# Nanobody mutations against a Citrobacter DUF943 family protein

The binder, a nanobody, covered a mostly β-strand surface of a DUF943 family protein from Citrobacter, where acidic and basic side chains lay among hydrophobic ones. All structures and binding effects described here came from computation rather than measurement.

Target sequence, possibly a single domain: MRKYALFISSLFLLSPLAFYGWFVLTSGEHHYKRDDIFSYWLYTPDTLKIIPLISEDIDYNYDYDLDEQRTLVIITWHHVKDVAEKKTVLRDFLQQLGSSIKYDCLWIYHDPNDFSSNYHRYCVYQKSDILELEFVERVK

Starting nanobody: DVQLQASGGGSVQAGGSLRLSCVASQNVDSFRYTGWYRQVPGSQRERVALIHRDNIFYAGSVEGRFTISRDNAKNSIYLQMNNLKPEDSAVYYCRAYRGGSYWGQGTQVTVSS

Modelled complex:
């Protein structure tokens, strides 16, 4: 058997495993911290990687809803000092991403004239000394 | 562990109204989102209405006619369906989501011409 035929056959046998591995990594719910470099880069949308520091007590939740085919990413800051000021920092960050924030949420449609198109949504939520930024991506 | 019980379906003439109810075995405000879906045999299940935190979303085909609401004291989610049309006939399912989906058993809605 030619040397390249063995190599090519090995590549074909590995492709289903690579696809399955990728599916497992990108499905379901994953909790992570910023110092988990692999999870941070894999699951965190690029727009959320440039967020200003809100507090040092931060965690991330990635969730892919198979039934809705939607990606959900939540950043949670705990023990936020001066929550009202820090919430304003987050709102200002959202205004850099888009022109219209309503009810502490920013909507970005793929086609701004077709509200049924794919979209990204960013929302800021406050509960006591906790702030959350929720990202939703709909592809459908 | 989380159980959803849907009820309120039935038969109604076109232009009529029905109110669907879904009772959860746990506090409904503990879920990331809740909603109503419907399915016609042979078709994929479609979203009708969704509550996500304080935001409400409707399918375009039901907007203005259907109203979703939540009563946290009764652990219930409701779907008020007004001005029903024959194309609204389907099995309606309530759904709660928290790291995975919990589905009700469904309730049949039939709208006659």
């Amino acid at each position: 058997m030619r040397k390249y035929a063995l190599f090519i056959s090995s590549l074909f046998l590995l492709s289903p495993l690579a696809f399955y591995g990728w599916f497992v990594l990108t499905s379901g719910e994953h909790h992570y911290k910023r110092d988990d470099i692999f999870s941070y880069w894999l699951y965190t949308p690029d727009t959320l990687k440039i967020i200003p520091l809100i507090s040092e007590d931060i965690d991330y939740n990635y969730d892919y809803d198979l039934d809705e085919q939607r990606t959900l990413v939540i950043i949670t800051w705990h023990h936020v000092k001066d929550v009202a000021e820090k919430k304003t920092v987050l709102r200002d960050f959202l205004q850099q991403l888009g022109s219209s924030i309503k009810y502490d949420c920013l909507w970005i449609y793929h086609d701004p004239n077709d509200f049924s198109s794919n979209y990204h949504r960013y929302c800021v939520y406050q509960k006591s000394d906790i702030l959350e930024l929720e990202f939703v991506e709909r592809v459908k | 562990d989380v159980q959803l019980q849907a009820s309120g379906g039935g038969s109604v003439q076109a232009g009529g109204s029905l109110r669907l109810s879904c009772v959860a075995s746990q506090n409904v405000d503990s879920f990331r989102y809740t909603g109503w879906y419907r399915q016609v045999p042979g078709s994929q299940r479609e979203r009708v209405a969704l509550i996500h935190r304080d935001n409400i979303f409707y399918a375009g085909s039901v907007e203005g006619r259907f109203t979703i609401s939540r009563d946290n004291a009764k652990n219930s989610i409701y779907l008020q369906m007004n001005n029903l049309k024959p194309e609204d006939s389907a099995v309606y399912y309530c759904r709660a989501y928290r790291g995975g989906s919990y589905w009700g058993q469904g309730t049949q809605v039939t709208v006659s011409s």

Numbering is sequential along each chain rather than by an antibody scheme. Each step mutated the working design, the best so far, and was compared with it. Mutations were carried forward only where stated.

## 1. Y33R/L50P/R53S/S101A

Binder Y33 (CDR1) and S101 (CDR3) hydrogen-bonded to target D65 and D67, respectively. In CDR2, L50 grazed target R70, while R53 lay against Y125 and formed salt bridges with E132 and E134. The variant was likely a poorer binder than the working design. It could not be placed reliably, and no single mutation could be blamed.

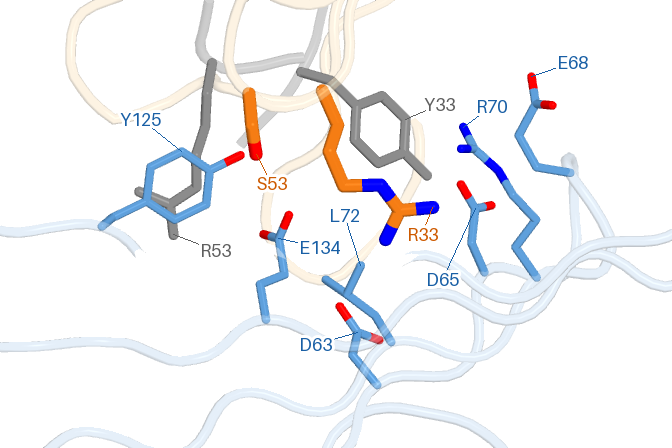
Y33R and R53S overlaid on the earlier pose near target D65, Y125 and E134, with old side chains gray, new ones orange and target residues blue. Each close-up shows one of several predicted models, with close polar atoms joined by dashes; only those that persist from model to model count as bonds in the text.

## 2. R53M/Y97H

Binder R53 paired with target E132 and E134, while Y97 (CDR3) rested against D63 and D65 and hydrogen-bonded to D63. Weaker binding was predicted. The pose was uncertain; losing either the positive charge or the longer ring could have mattered.

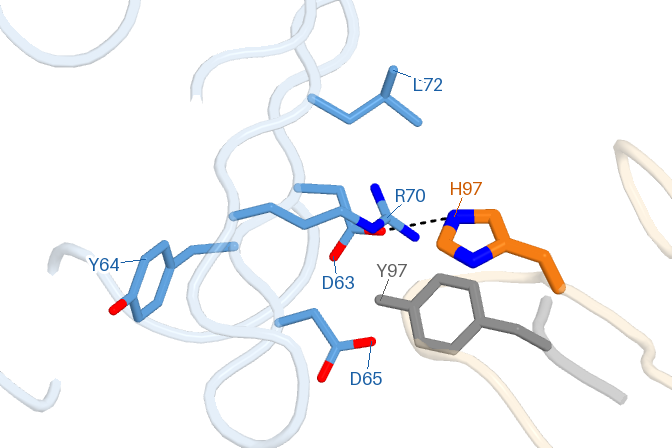
Y97H with target D63, Y64 and D65.

## 3. Y33T/G99D

Binder Y33 hydrogen-bonded to target D65, and G99 (CDR3) brushed E29 and D63. The computed effect was unfavorable. No dependable pose emerged. Threonine may have been too short, or aspartate repelled by the nearby acids.

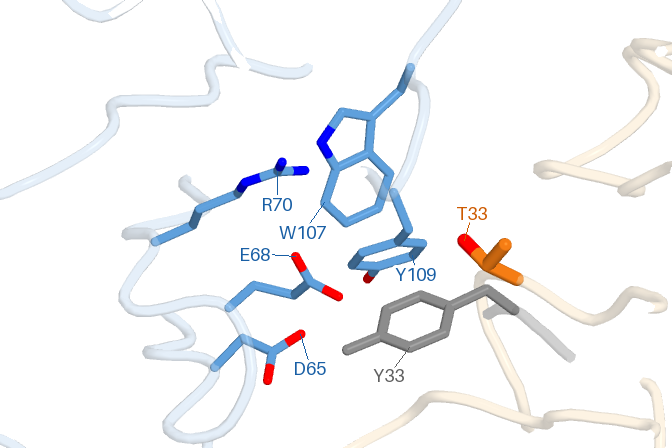
Y33T with target D65, E68 and R70.

## 4. Y97N

Binder Y97 met target D63 and D65. Its replacement alone likely made a poorer binder. The complex was unresolved, suggesting that a small polar group could not stand in for the tyrosine ring.

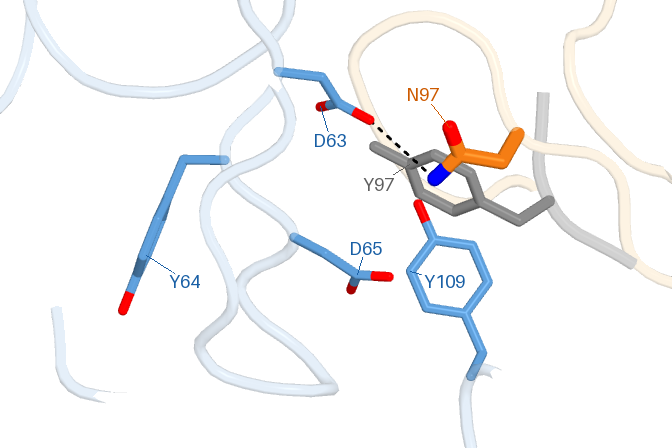
Y97N with target D63, Y64 and D65.

## 5. R32Y

Binder R32 (CDR1) leaned against target L72. The variant was expected to bind more strongly and became the working design. Y32 contacted target D63, L72 and I74 and hydrogen-bonded to E29 and N61. Its ring probably suited the hydrophobic patch while its hydroxyl reached the polar rim. Binder Y33 and H52 also gained contact with target R70, although binder R95 lost its salt bridge to E68.

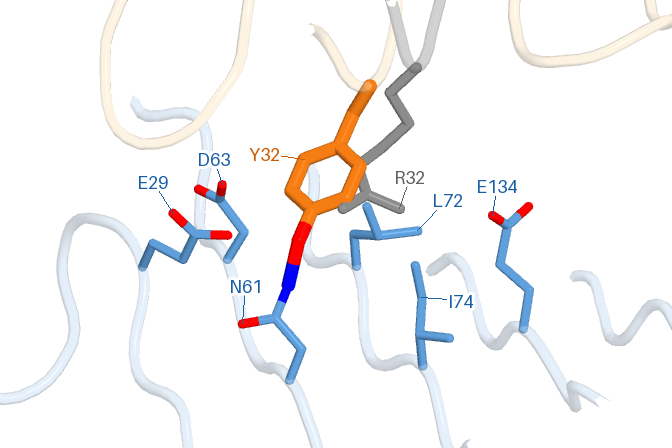
R32Y with target E29, N61, D63, L72 and I74.

## 6. Y32S/Y97F/G99S/S101G

Binder Y32 covered target L72 and I74, and Y97 hydrogen-bonded to D63 and the backbone of Y64 and D65. The G99 backbone bonded to target D63, while S101 skimmed D67. The predicted effect was strongly unfavorable. No reliable placement was found, plausibly because both tyrosines' hydrogen bonds were disturbed at once.

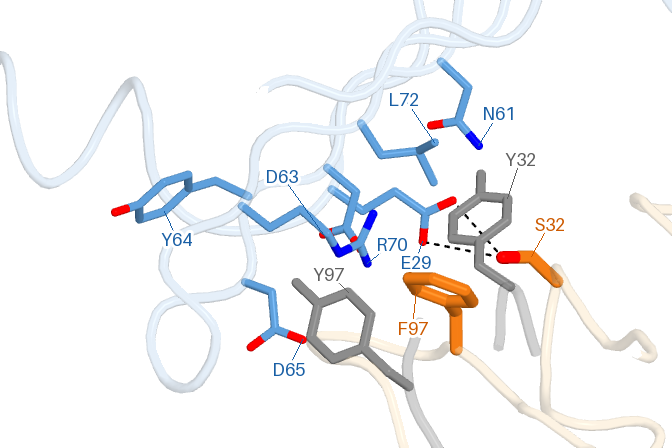
Y97F and Y32S with target E29, D63, D65 and L72.

## 7. Y32N/Y97I/G99D/S101L

Binder Y32, Y97 and G99 converged on target D63, with S101 marginally near D67. This was likely a far poorer binder. Its pose was undetermined. Removing both rings and adding an acid beside D63 were possible, inseparable causes.

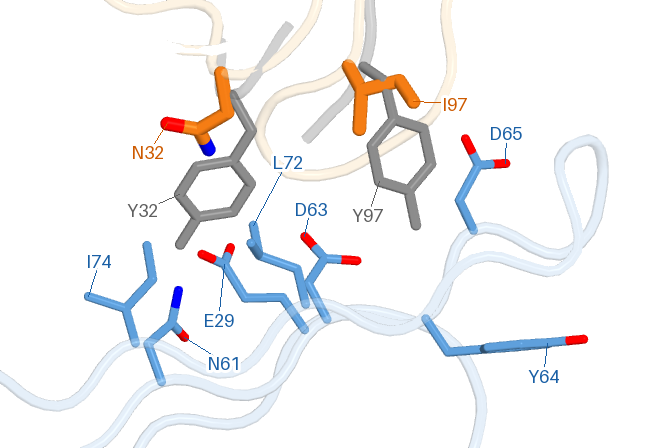
Y32N and Y97I overlaid on the earlier pose near target D63, D65, L72 and I74.

## 8. H52V

Binder H52 (CDR2) hydrogen-bonded to target R70, R121 and E134. Much weaker binding was predicted. The model gave no trustworthy complex, presumably because valine offered no polar partner to these charged groups.

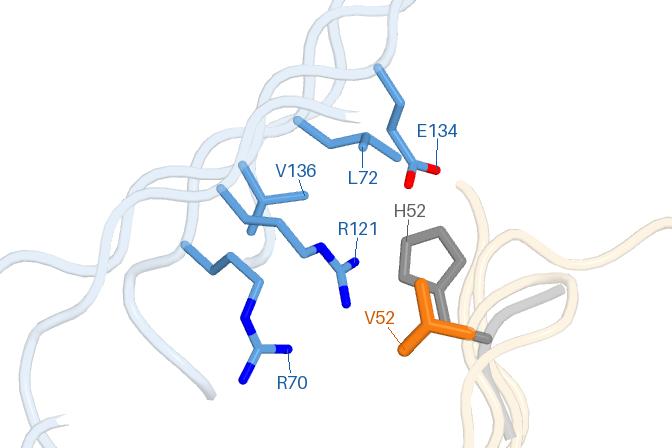
H52V with target R70, R121 and E134.

## 9. Y32H/F57E

Binder Y32 spanned target E29, N61, D63, L72 and I74, and F57 (CDR2) lay against W107. The computed effect was strongly favorable, and both mutations were carried forward. H32 hydrogen-bonded to target E29 and D63 and still touched L72. E57 formed salt bridges with target R70, R121 and R138 and hydrogen-bonded to Y119. Complementing this arginine cluster was a plausible source of the gain, although neither mutation was made alone.

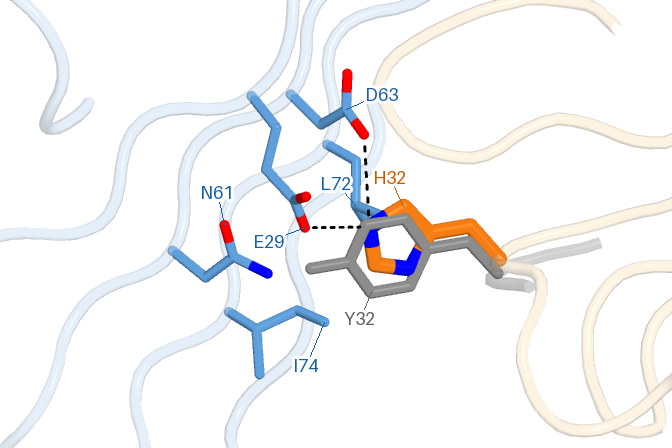
Y32H with target E29, N61, D63, L72 and I74.

## 10. Y97T

Binder Y97 lay along target D63 to D65, bonding to side chain and backbone. The variant was likely a far poorer binder. It lacked a credible pose. Threonine retained a hydroxyl, so the tyrosine's reach and flat surface probably mattered.

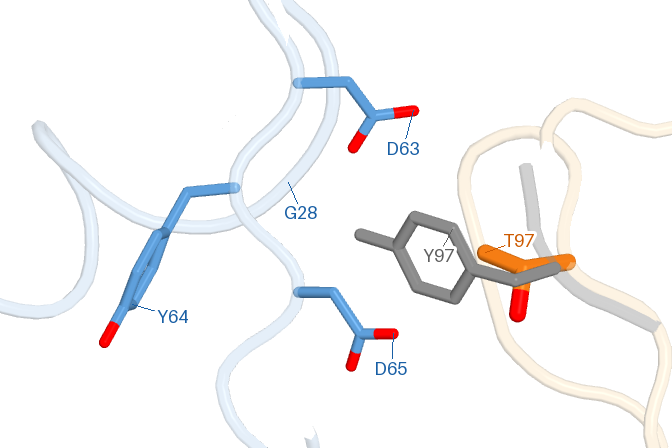
Y97T overlaid on the earlier pose near target D63, Y64 and D65.

## 11. E57H

Binder E57 engaged target R70, R121, R138 and Y119. Binding was expected to weaken greatly. The binder could no longer be positioned with confidence, supporting the inference that negative charge suited this basic patch.

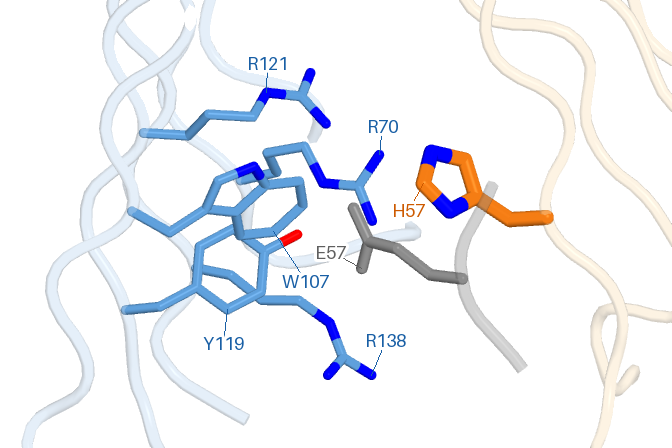
E57H with target R70, Y119, R121 and R138.

## 12. H32Y/Y33F/L50E/H52E

Binder H32 contacted target E29, D63 and L72, and Y33 hydrogen-bonded to D65 and touched R70. L50 rested on target R70, while H52 hydrogen-bonded to R70, R121 and E134. The predicted effect was favorable, and all four mutations entered the working design.

Y32 regained target N61 and I74. F33 gave up the D65 bond and nestled against target R70, L72 and V136. E50 formed a salt bridge with target R70 and E52 with R121, while E57 was left with Y119 as its steady partner. Charge pairing and hydrophobic contact may together have outweighed the proximity of binder E52 to target E134, but individual contributions were not isolated.

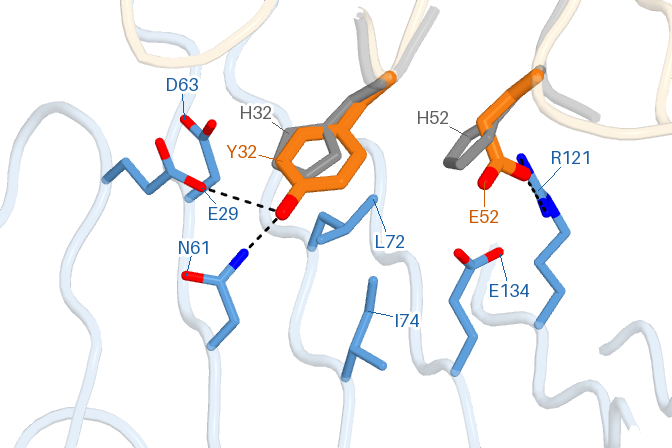
H32Y and H52E with target E29, N61, I74, R121 and E134.

## 13. Y32R/E50L/R53Y/E57F

Binder Y32 covered target L72 and I74, E50 paired with R70, R53 with E132 and E134, and E57 bonded to Y119. The result was likely a far poorer binder. No pose was secure, perhaps because charge pairing on both sides was removed along with the Y32 ring.

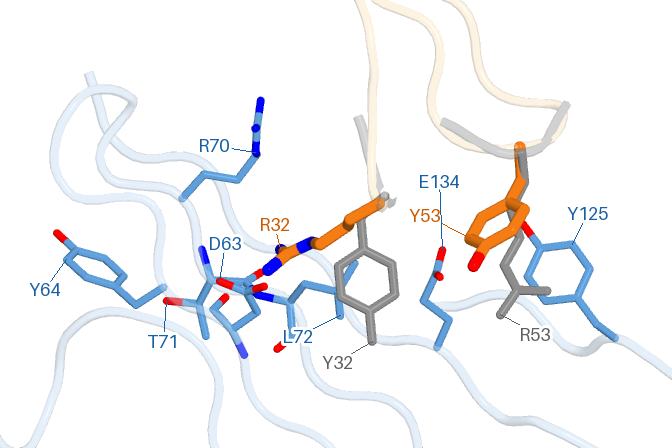
Y32R and R53Y overlaid on the earlier pose near target D63, L72, Y125 and E134.

## 14. A59G/S101G

Binder A59 (CDR2) had no persistent target contact, and S101 only grazed target D67. Binding was predicted to be on par with the working design, which was retained. Neither glycine steadily touched the target, consistent with peripheral positions. Elsewhere, binder E50 and E57 gained salt bridges to target R138 and R121, respectively, while framework Y37 and R47 lost polar contacts with E68.

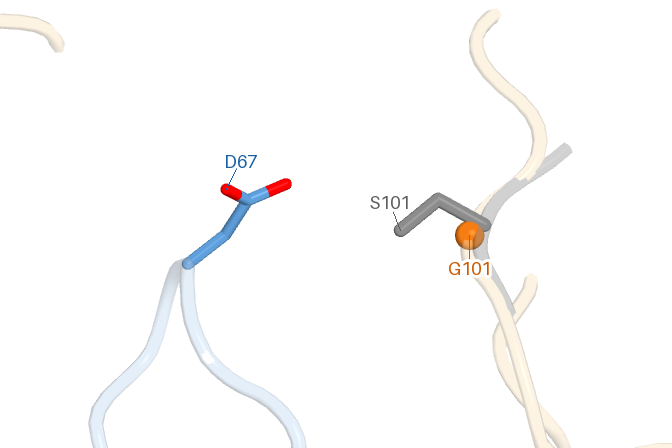
S101G with target D67.

## 15. Y32V/N55D/E57L/G99S

Binder N55 (CDR2) lay against target W107 and R121 and hydrogen-bonded to Y125. Y32 bonded to target E29 and N61, E57 to Y119, and the G99 backbone to D63. The computed effect was strongly unfavorable. In a shifted pose, V32 touched target L72 and E134, D55 scarcely reached W107, and L57 had no stable partner. A new hydrogen bond from S99 to target E29 apparently did not offset these losses.

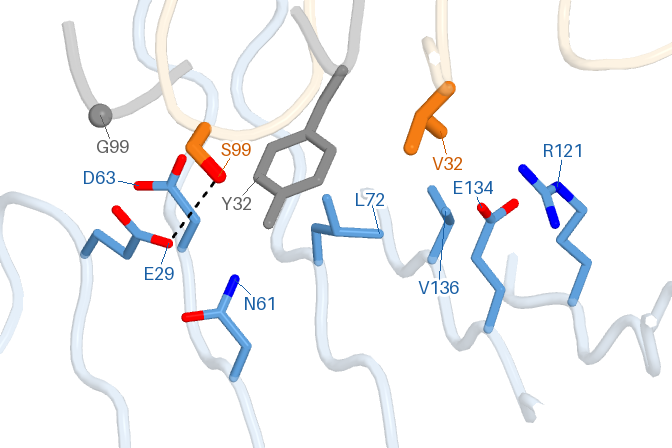
Y32V and G99S with target E29, D63, L72 and E134.

## 16. Y32R/E57Y/Y97F/R98Y

Binder R98 (CDR3) formed a salt bridge with target E29. Y32 hydrogen-bonded to target E29 and N61, E57 to Y119, and Y97 along D63 to D65. The variant was likely a poorer binder. The binder moved, and R32 paired with target E132 and E134 while touching L72 and I74. F97 stayed against target D63 to D65 without hydrogen bonds, Y57 merely brushed S116, and Y98 disengaged. The lost polar contacts probably outweighed the new salt bridges.

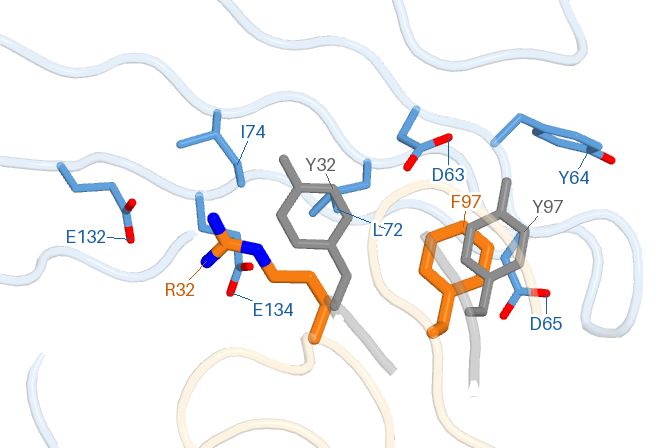
Y32R and Y97F with target D63, D65, L72, E132 and E134.

## 17. F33L/N55V/E57L/G99H

Binder F33 sat against target R70, L72 and V136. N55, E57 and the G99 backbone hydrogen-bonded to target Y125, Y119 and D63, respectively. Far weaker binding was expected. The pose remained unsettled; stripping polar groups from CDR2 or crowding position 99 might have contributed.

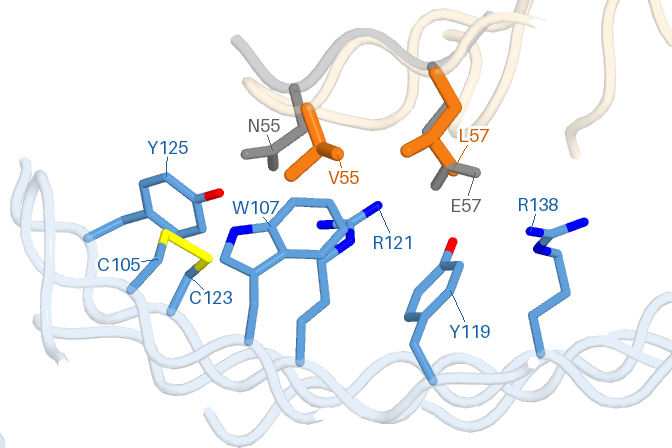
N55V and E57L overlaid on the earlier pose near target W107, Y119, R121 and Y125.

## 18. F33L/E57P

Binder F33 contacted target R70, L72 and V136, and E57 bonded to Y119. The predicted effect was strongly unfavorable. L33 only skimmed target D65, E68, R70 and R138, and P57 rested on W107. Binder E50 exchanged target R70 for R138 and approached the like-charged E68. Leucine probably filled the ring's space poorly, while proline removed both charge and hydrogen bonding.

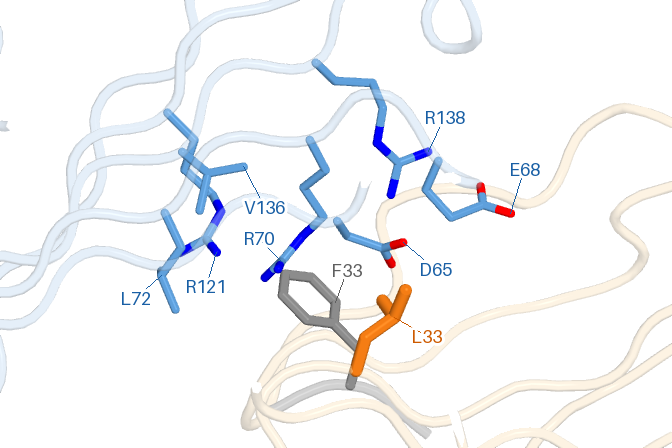
F33L with target D65, R70, L72 and V136.

## Final design and the target's preferences

The best design came from step 12 and carried R32Y/Y33F/L50E/H52E/F57E relative to the start. It was predicted to bind far better than the starting nanobody, with a confidently modelled interface.

Final sequence: DVQLQASGGGSVQAGGSLRLSCVASQNVDSFYFTGWYRQVPGSQRERVAEIERDNIEYAGSVEGRFTISRDNAKNSIYLQMNNLKPEDSAVYYCRAYRGGSYWGQGTQVTVSS

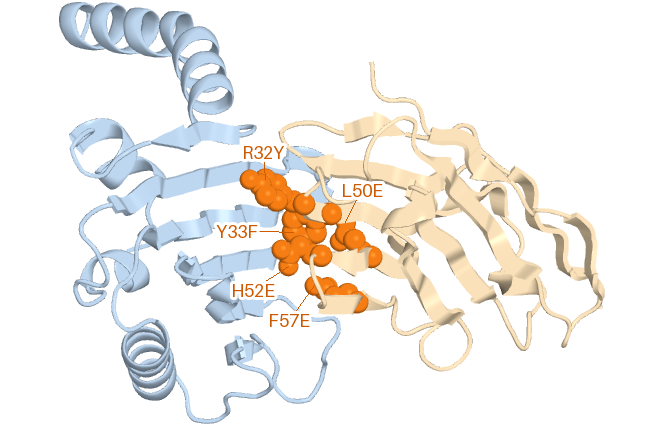
The final complex, with the target pale blue, the binder pale orange and side chains differing from the start as orange spheres.

The predictions favored aromatic residues at binder 32 and 33, over the hydrophobic patch around target L72, with tyrosine or histidine at 32 also bonding to its polar rim. Tyrosine was preferred at binder 97, along target D63 to D65.

Facing the basic patch of target R70, R121 and R138, the predictions favored glutamates at binder 50, 52 and 57, the last also bonding to Y119. The best design also kept N55 near target W107 and Y125, and met the target's acids with arginines: R53 at E132 and E134, R95 at D65 and D67, R98 at E29, and framework R47, alongside Y37, at E68. Binder R47 and R95 were never varied, nor was Y37.

The predictions argued against small residues at binder 97, valine at 52 and loss of the acid at 57. Smaller side chains at 32 or 33 and replacements of R53 or G99 also fared poorly, though only in combinations. Binder 59 and 101 appeared to tolerate glycine.